Nanobody binding to the helical surface of an Hpt domain protein

The surface covered by this nanobody is formed by the helices of an Hpt domain protein from Rhodobacterales. It combines a hydrophobic patch with several acidic side chains and a polar stretch around a histidine. All structures and binding outcomes here are computed predictions, and none has been measured in an experiment.

Target sequence: MIDWQQVTTLRDDVGPEDFDEIVARFLQEANETTRKLAAACDPHRLEEDLHSLKGNALNLGFSALSDLCQRGEISAAGGTLDPDDLGQILSCYDASRQSFLDWYGASGAAQTEF

Starting nanobody sequence: QVQLVESGGGLVQAGGSLRLSCAASGRTSDIYIMGWFRQAPGKEREFVAAIDFPLEKTYYADSVKGRFTISRDNAKNTVYLQMNSLKPEDTAVYYCAANTKYSRRVRPPDEYDYWGQGTQVTVSS

A model of the two together, with the target as the first chain:
Amino acid sequence: MIDWQQVTTLRDDVGPEDFDEIVARFLQEANETTRKLAAACDPHRLEEDLHSLKGNALNLGFSALSDLCQRGEISAAGGTLDPDDLGQILSCYDASRQSFLDWYGASGAAQTEF
Amino acid sequence: QVQLVESGGGLVQAGGSLRLSCAASGRTSDIYIMGWFRQAPGKEREFVAAIDFPLEKTYYADSVKGRFTISRDNAKNTVYLQMNSLKPEDTAVYYCAANTKYSRRVRPPDEYDYWGQGTQVTVSS
Repeated sequence: MIDWQQVTTLRDDVGPEDFDEIVARFLQEANETTRKLAAACDPHRLEEDLHSLKGNALNLGFSALSDLCQRGEISAAGGTLDPDDLGQILSCYDASRQSFLDWYGASGAAQTEF
Repeated sequence: QVQLVESGGGLVQAGGSLRLSCAASGRTSDIYIMGWFRQAPGKEREFVAAIDFPLEKTYYADSVKGRFTISRDNAKNTVYLQMNSLKPEDTAVYYCAANTKYSRRVRPPDEYDYWGQGTQVTVSS
């Protein structure tokens, strides 16, 4: 679900304060994108929104989500993405986000609210 | 797909100033870091400056610190390089670069996956 080696490498590369800031930025963007996807108001934006979520997933190490977003982006471009596929993507994000925040709180970074 | 177009190069006397622009188009929301590199004849392409969009941090080569300033116009997806106190040694083709996978290693050229065509800067003595 999550590539923890990528997560810890990012944390080590940027340092603790910058890591808190970059995580907050990526999670904020992912939350906004999933809100737009869940609203499902404009099928013309599905491909772009899935591409954006894929980028956030890659940066956060959400490897399962990034794979689903890549397949969903291709399906949306071909007009073949159905509501079940989108639901799976949104559920994967919720699970990945919760798993990440559980780790994040346990790692001593609990002072940052998301 | 991201496209980068540099502008603002030219001929200037030593001690003068130039402002380079790099306009990004295409999937510009994919860009995390934009940078400037330069290549003088017979030399390898070298790092000049970079700006990290998520962290809003700037980085400079030692040779340009205090003289060059990198900045961003979020509304226009444009990055600028203000070059002051120019020296003949600054003569080079200046390239804009961008990455679309976040990496804090801003100095190596192979960390950037999109490049502009370059703009010539010539500083006469």

Residues are numbered sequentially along each chain, not by an antibody scheme. At the start, the binder's CDR1 loop lies against target H51, E73, F26 and N59, CDR2 covers target D18, E21, I22 and R25, and CDR3 reaches target L10, D13, V14, I22 and F26. Each trial mutates the current lead, which is initially the starting nanobody.

Trial 1. Y32R is predicted to render the binder less potent at binding the target. In CDR1, Y32 packs against target F26 and N59 and hydrogen-bonds to N59. The arginine variant cannot be placed reliably on the target, so its contacts are unknown. A flexible, charged side chain is probably a poor substitute for an aromatic ring beside F26. Y32 stays.

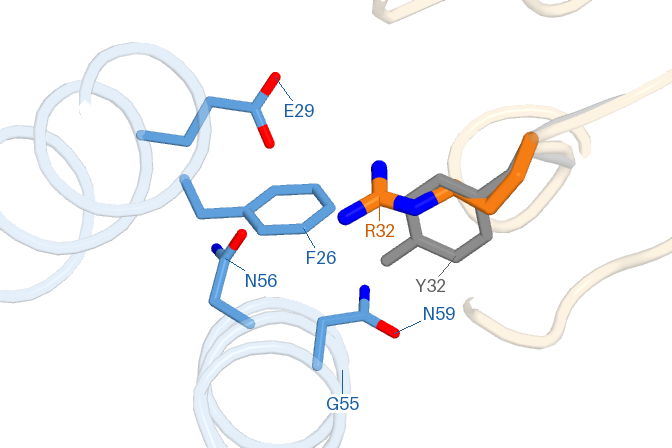
Y32R, laid onto the earlier design's pose near target F26, E29, G55, N56 and N59, with the old side chain gray, the new one orange and target residues blue. The close-ups each come from a single predicted structure, whose polar contacts are dashed; the discussion ignores those that don't recur across predictions.

Trial 2. Following R27G, the modelled complex is less stable. R27, also in CDR1, rests against target H51, hydrogen-bonds to it and forms a salt bridge with target E73. Glycine has no side chain for any of these tasks and may also loosen the loop. No dependable binding arrangement emerges, and the mutation is dropped.

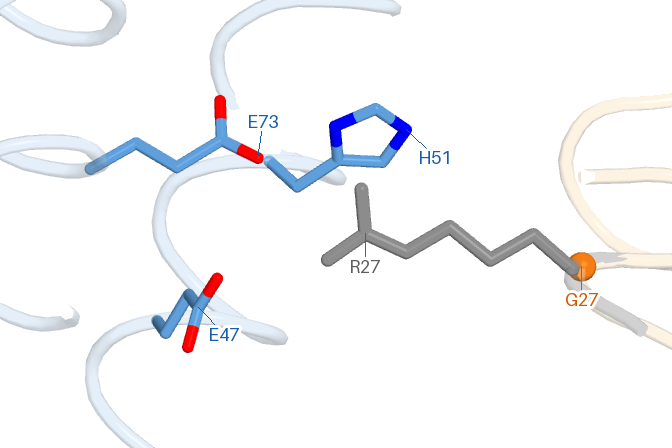
R27G, laid onto the earlier design's pose near target E47, H51 and E73.

Trial 3. Predicted binding after Y32Q+P54T+L55R+Y102M is worse than that of the current lead. The original residues surround the target's hydrophobic patch: Y32 touches F26, P54 and L55 of CDR2 touch I22, and Y102 of CDR3 touches L10, I22 and F26. The variant's position on the target is uncertain. Losing aromatic rings and adding polar groups plausibly spoils this packing, but no single mutation can be blamed. None is kept.

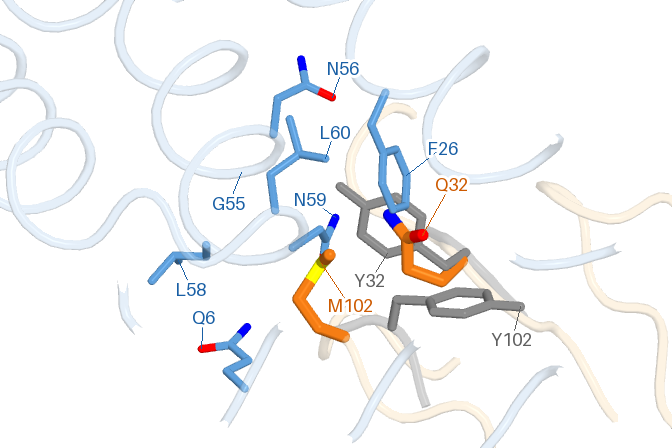
Y102M and Y32Q, laid onto the earlier design's pose near target Q6, F26, G55, N56, L58, N59 and L60.

Trial 4. With Y102S, the binder is expected to grip the target less well. The ring of Y102 spans target L10, I22 and F26, whereas the serine variant finds no convincing placement. Serine retains a hydroxyl but is probably too short and polar to cover these hydrophobic side chains. Y102 is retained.

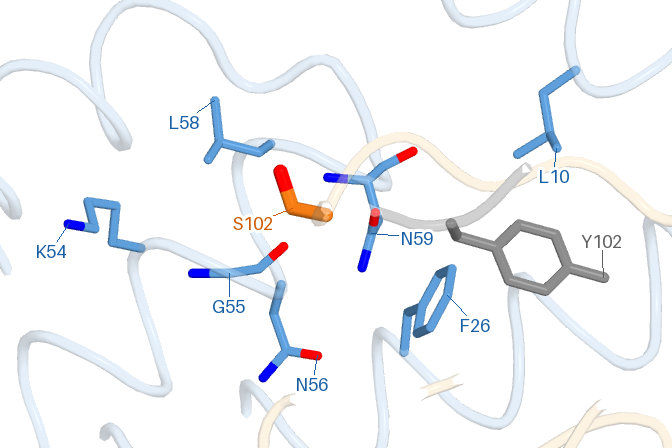
Y102S, laid onto the earlier design's pose near target L10, F26, K54, G55, N56, L58 and N59.

Trial 5. When it comes to E111K, predicted binding gets better. Neither glutamate nor lysine at this CDR3 position makes a lasting contact with the target, although binder R104 gains a backbone hydrogen bond to target D13. Exchanging a negative charge for a positive one may suit this acidic surface even at a distance. The variant becomes the current lead.

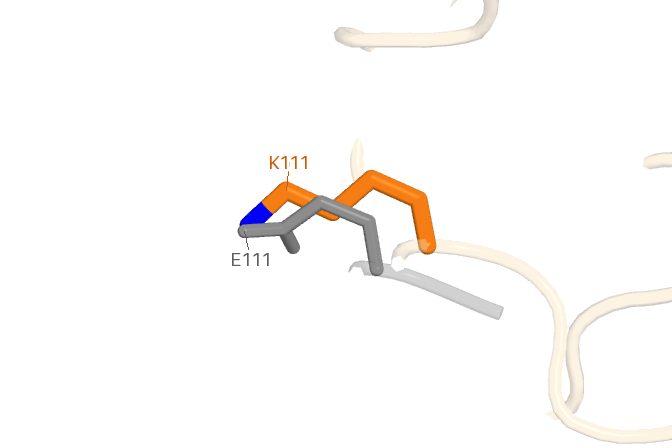
E111K, with no target residue close enough to be drawn.

Trial 6. L55I renders the binder less potent in the prediction. L55 lies against target D18, E21 and I22, while the isoleucine variant has no well-defined placement. The side chains are alike in size and hydrophobicity, but isoleucine branches next to the backbone, which suggests that shape matters here. Leucine stays.

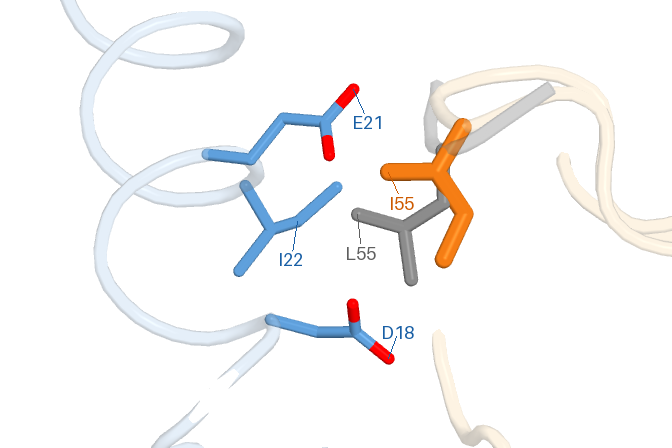
L55I beside target D18, E21 and I22.

Trial 7. Following Y102F, the complex is predicted to be far less stable. In the current lead, Y102 packs against target L10, V14, I22 and F26. Phenylalanine lacks only the hydroxyl, yet the variant cannot be positioned with confidence. The tyrosine's contacts do not explain so large an effect. Together with Y102S, the result suggests that neither a ring nor a hydroxyl suffices alone, and Y102 remains.

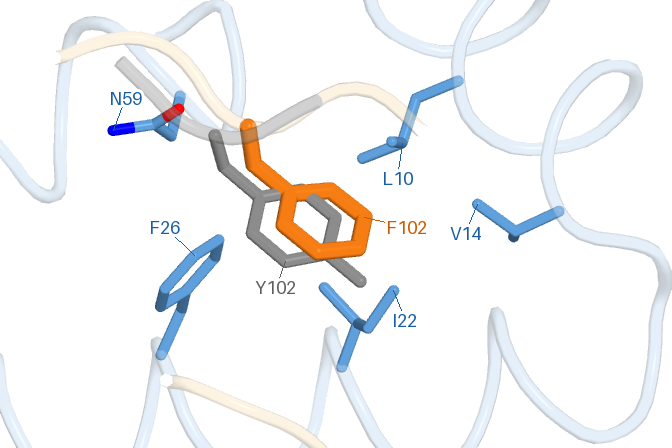
Y102F beside target L10, V14, I22, F26 and N59.

Trial 8. Computed binding after R27L is better than that of the current lead. Leucine gives up the arginine's hydrogen bond to target H51 and its salt bridge with E73, but still packs against H51. Nearby, binder S29 settles against target S52 and Y32 gains a hydrogen bond to the backbone of target G55, while R104 loses its packing on target D13. Unlike glycine, leucine still covers the histidine, and its compact shape may let CDR1 seat more closely than arginine allows. R27L is carried forward.

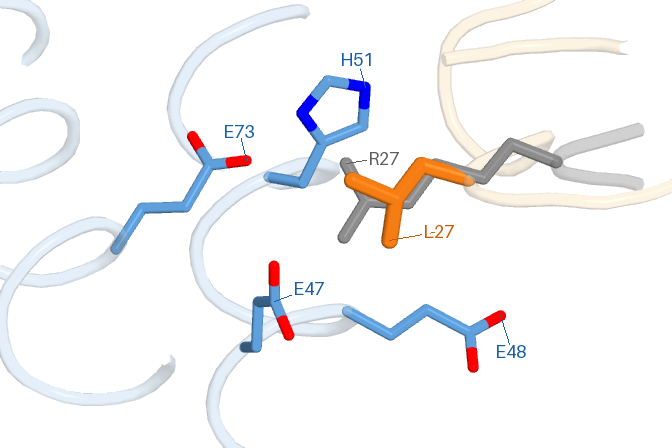
R27L beside target E47, E48, H51 and E73.

Trial 9. With D30H, the binder's predicted grip weakens. D30 in CDR1 both touches and hydrogen-bonds to target H51, and histidine does the same. However, binder S29 no longer packs against target S52. The larger ring may displace its neighbour, or the aspartate's charge may matter. D30 is kept.

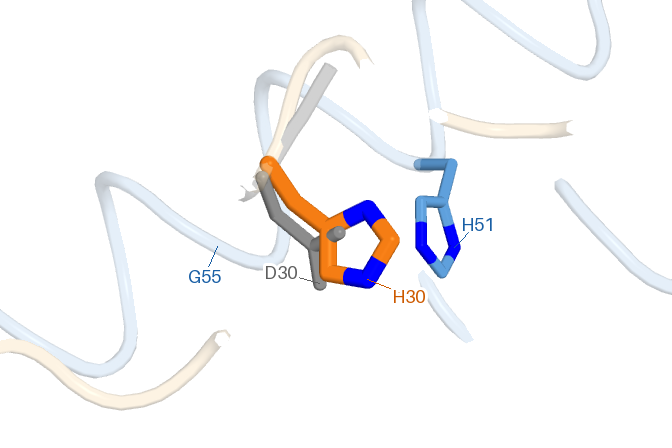
D30H beside target H51 and G55.

Trial 10. As for D30L, predicted binding gets much worse. Leucine packs against target H51 and S52 but cannot supply the aspartate's hydrogen bond to H51. Binder S29 loses its packing on S52, and Y32 trades its hydrogen bond to the target G55 backbone for one to N56. Added hydrophobic contact apparently does not repay the lost polar bond and the disturbed loop. The mutation is discarded.

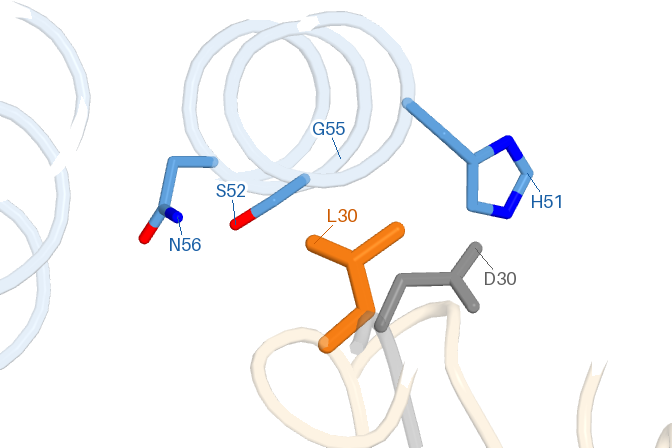
D30L beside target H51, S52, G55 and N56.

Trial 11. R105K is predicted to make the binder more potent. Arginine and lysine at this CDR3 position both merely graze target D13, and both place a positive charge near it. The contacts offer no explanation for the gain. R105K joins the current lead.

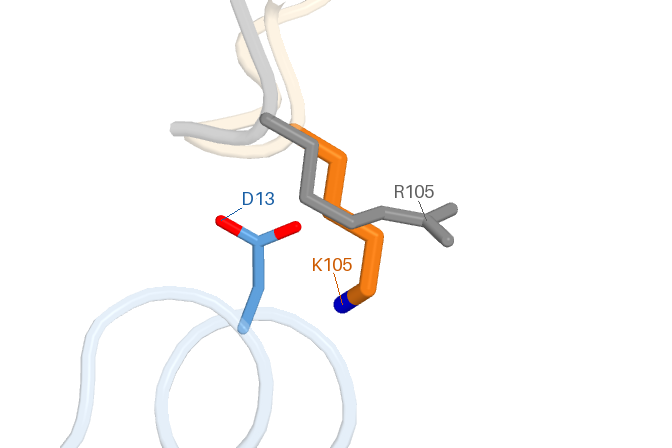
R105K beside target D13.

Trial 12. Following S29V, the modelled complex is much less stable. S29 in CDR1 sits against target S52 and hydrogen-bonds to its backbone. Valine is branched and has no hydroxyl, and the variant yields no trustworthy arrangement on the target. This close approach to the helix seems to need a small polar side chain, so serine stays.

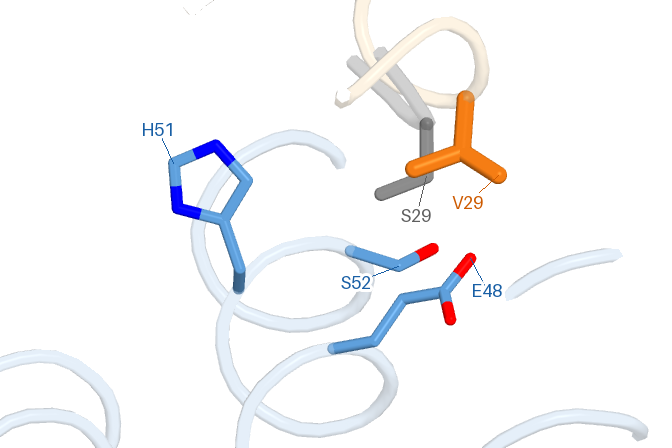
S29V beside target E48, H51 and S52.

Trial 13. Binding after M34V+P54L+N99S+S103T is predicted to surpass that of the current lead. Where P54 touched only target I22, leucine packs against I22, R25 and F26 and makes a backbone hydrogen bond to R25. In CDR3, T103 preserves the serine's hydrogen bond to target D13. Binder positions 34 and 99 make no persistent target contact before or after.

Elsewhere, new hydrogen bonds link binder S29 to the target E48 backbone, Y32 to target N56, and the T100 backbone to target N59. Y32 loses its bond to N59, L55 its packing on target D18, and binder E56 its salt bridge with R25. Fuller coverage of the hydrophobic patch by L54 is a plausible contributor, but the mutations are not tested separately. All four are carried forward.

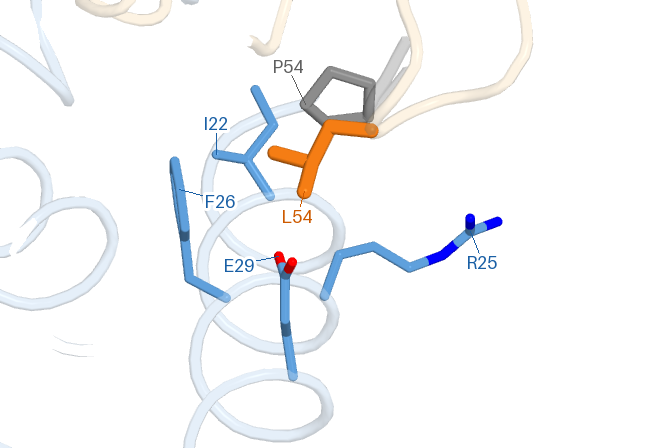
P54L beside target I22, R25, F26 and E29.

Trial 14. With T100N, the binder is expected to hold the target less firmly. This CDR3 residue hydrogen-bonds to target N59 through its backbone, and asparagine preserves that bond. The contacts therefore leave the loss unexplained, though threonine may help shape the loop. T100 is retained.

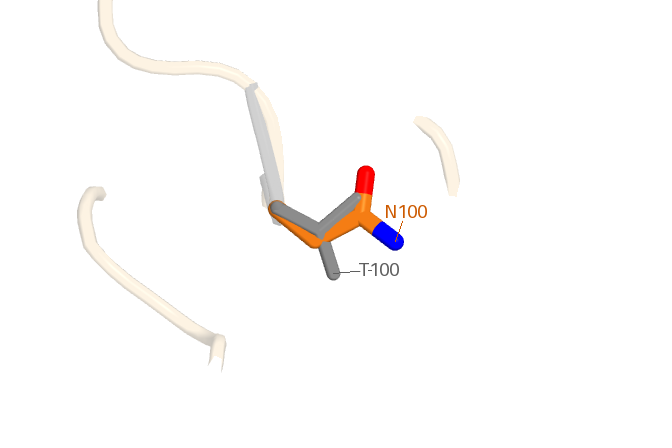
T100N, with no target residue close enough to be drawn.

Trial 15. In the case of L27Y, computed binding gets far worse. L27 now packs against target E47, E48 and H51 and makes a backbone hydrogen bond to H51. Tyrosine keeps only the packing on E48 and H51. Binder S29 also loses its packing on target S52 and its hydrogen bonds to the E48 and S52 backbone. Binder L55 and K57 regain contact with target D18, the latter through a salt bridge, without making up the loss. The bulky ring probably pries CDR1 away from the helix. Leucine remains.

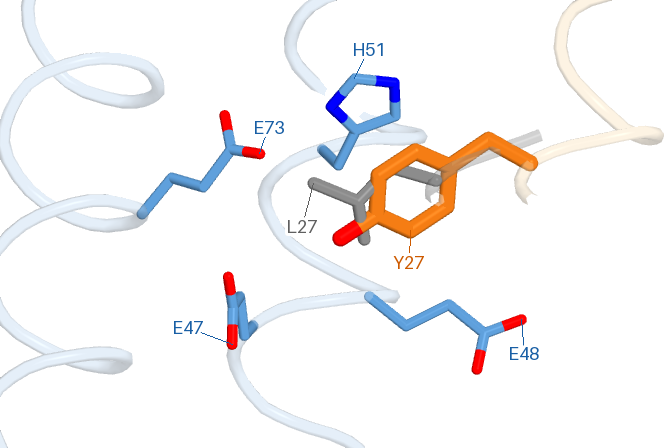
L27Y beside target E47, E48, H51 and E73.

Trial 16. S29H renders the binder far less potent in the model. Histidine still touches target E48 and S52 but lacks the serine's hydrogen bonds to their backbone, and binder Y32 loses its bonds to the backbone of target G55 and N56. L55 and K57 again pick up target D18, as though the binder tilts toward CDR2 when CDR1 is crowded. Polarity alone appears insufficient at this position, and S29 is kept.

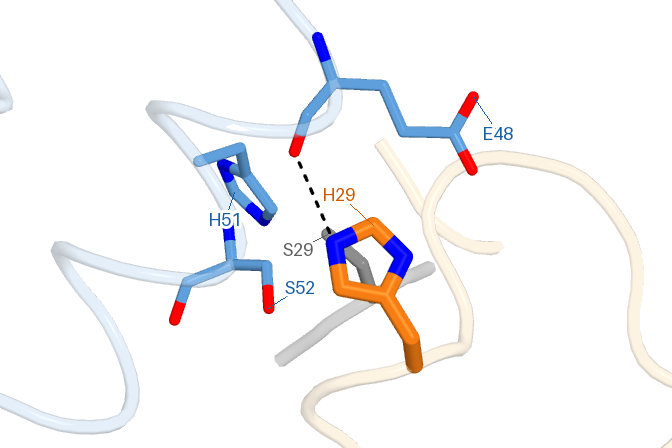
S29H beside target E48, H51 and S52.

Trial 17. Following S29I, the predicted complex is far less stable. Of the serine's contacts with target E48 and S52, isoleucine retains only packing on S52. Binder L27 loses its contact with target E47 and its backbone bond to H51, and Y32 loses its bond to the target G55 backbone. As with valine and histidine, a larger side chain without the hydroxyl seems to unseat the loop. The current lead is unchanged.

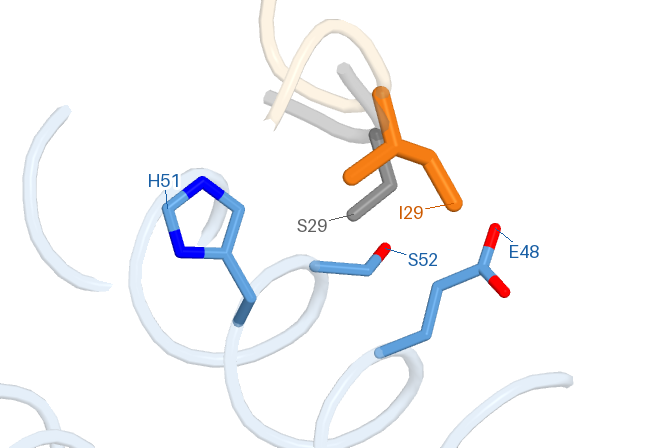
S29I beside target E48, H51 and S52.

Trial 18. Predicted binding after P108L is better than that of the current lead. Neither proline nor leucine at this CDR3 position touches the target consistently, but binder K111 now forms a salt bridge with target D13. Removing proline's backbone constraint may let the loop bring that lysine within reach. P108L is adopted.

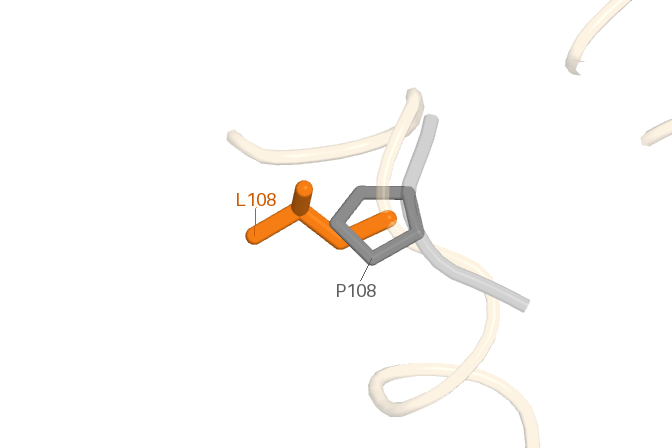
P108L, with no target residue close enough to be drawn.

Trial 19. With D30F, the binder is predicted to grip the target much less well. Phenylalanine packs against target H51 and G55 but forfeits the aspartate's hydrogen bond to H51, and binder S29 loses its bond to the target E48 backbone. Every replacement tried here disturbs S29, and the nonpolar ones, which also lose the H51 bond, fare worst. D30 stays.

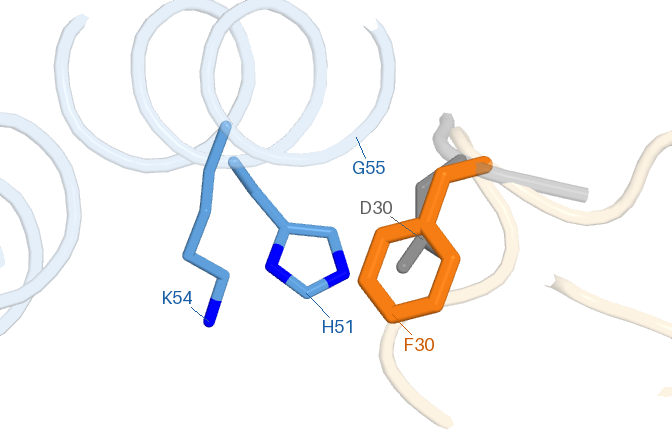
D30F beside target H51, K54 and G55.

The best design overall is the lead from trial 18, which carries R27L+M34V+P54L+N99S+S103T+R105K+P108L+E111K. It is predicted to bind far better than the starting nanobody, and its interface is modelled with confidence.

Final nanobody sequence: QVQLVESGGGLVQAGGSLRLSCAASGLTSDIYIVGWFRQAPGKEREFVAAIDFLLEKTYYADSVKGRFTISRDNAKNTVYLQMNSLKPEDTAVYYCAASTKYTRKVRLPDKYDYWGQGTQVTVSS

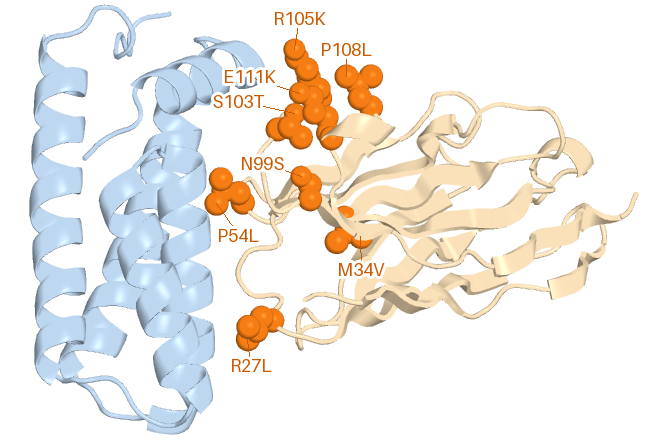
The whole final complex, with the target pale blue, the binder pale orange and the side chains that differ from the start shown as orange spheres.

The predictions favor a CDR1 that fits closely against the target around H51. Binder position 27 suits a medium-sized hydrophobic residue, with leucine preferred over arginine, glycine or tyrosine. Position 29 calls for a small serine that can hydrogen-bond to the backbone of target E48 and S52, and position 30 for a compact aspartate bonded to H51. Larger side chains at 29 or 30 are best avoided. Y32 supplies a ring against target F26 and hydrogen bonds to G55 and N56, and arginine is a poor replacement.

Over the target's hydrophobic patch of L10, V14, I22 and F26, the predictions favor tyrosine at binder position 102 and leucine at 55, where even the conservative changes to phenylalanine and isoleucine are unfavorable. Leucine at 54 extends the coverage, although its support comes only from a group of mutations. Threonine is preferred to asparagine at 100, whose backbone bonds to target N59.

At the target's acidic edge, the predictions favor a polar, positively charged CDR3. Binder T103, K105 and K111 gather at target D13, R104 pairs with target D18, and leucine in place of proline at 108 appears to help K111 reach its partner. Glutamate at 111 is best avoided.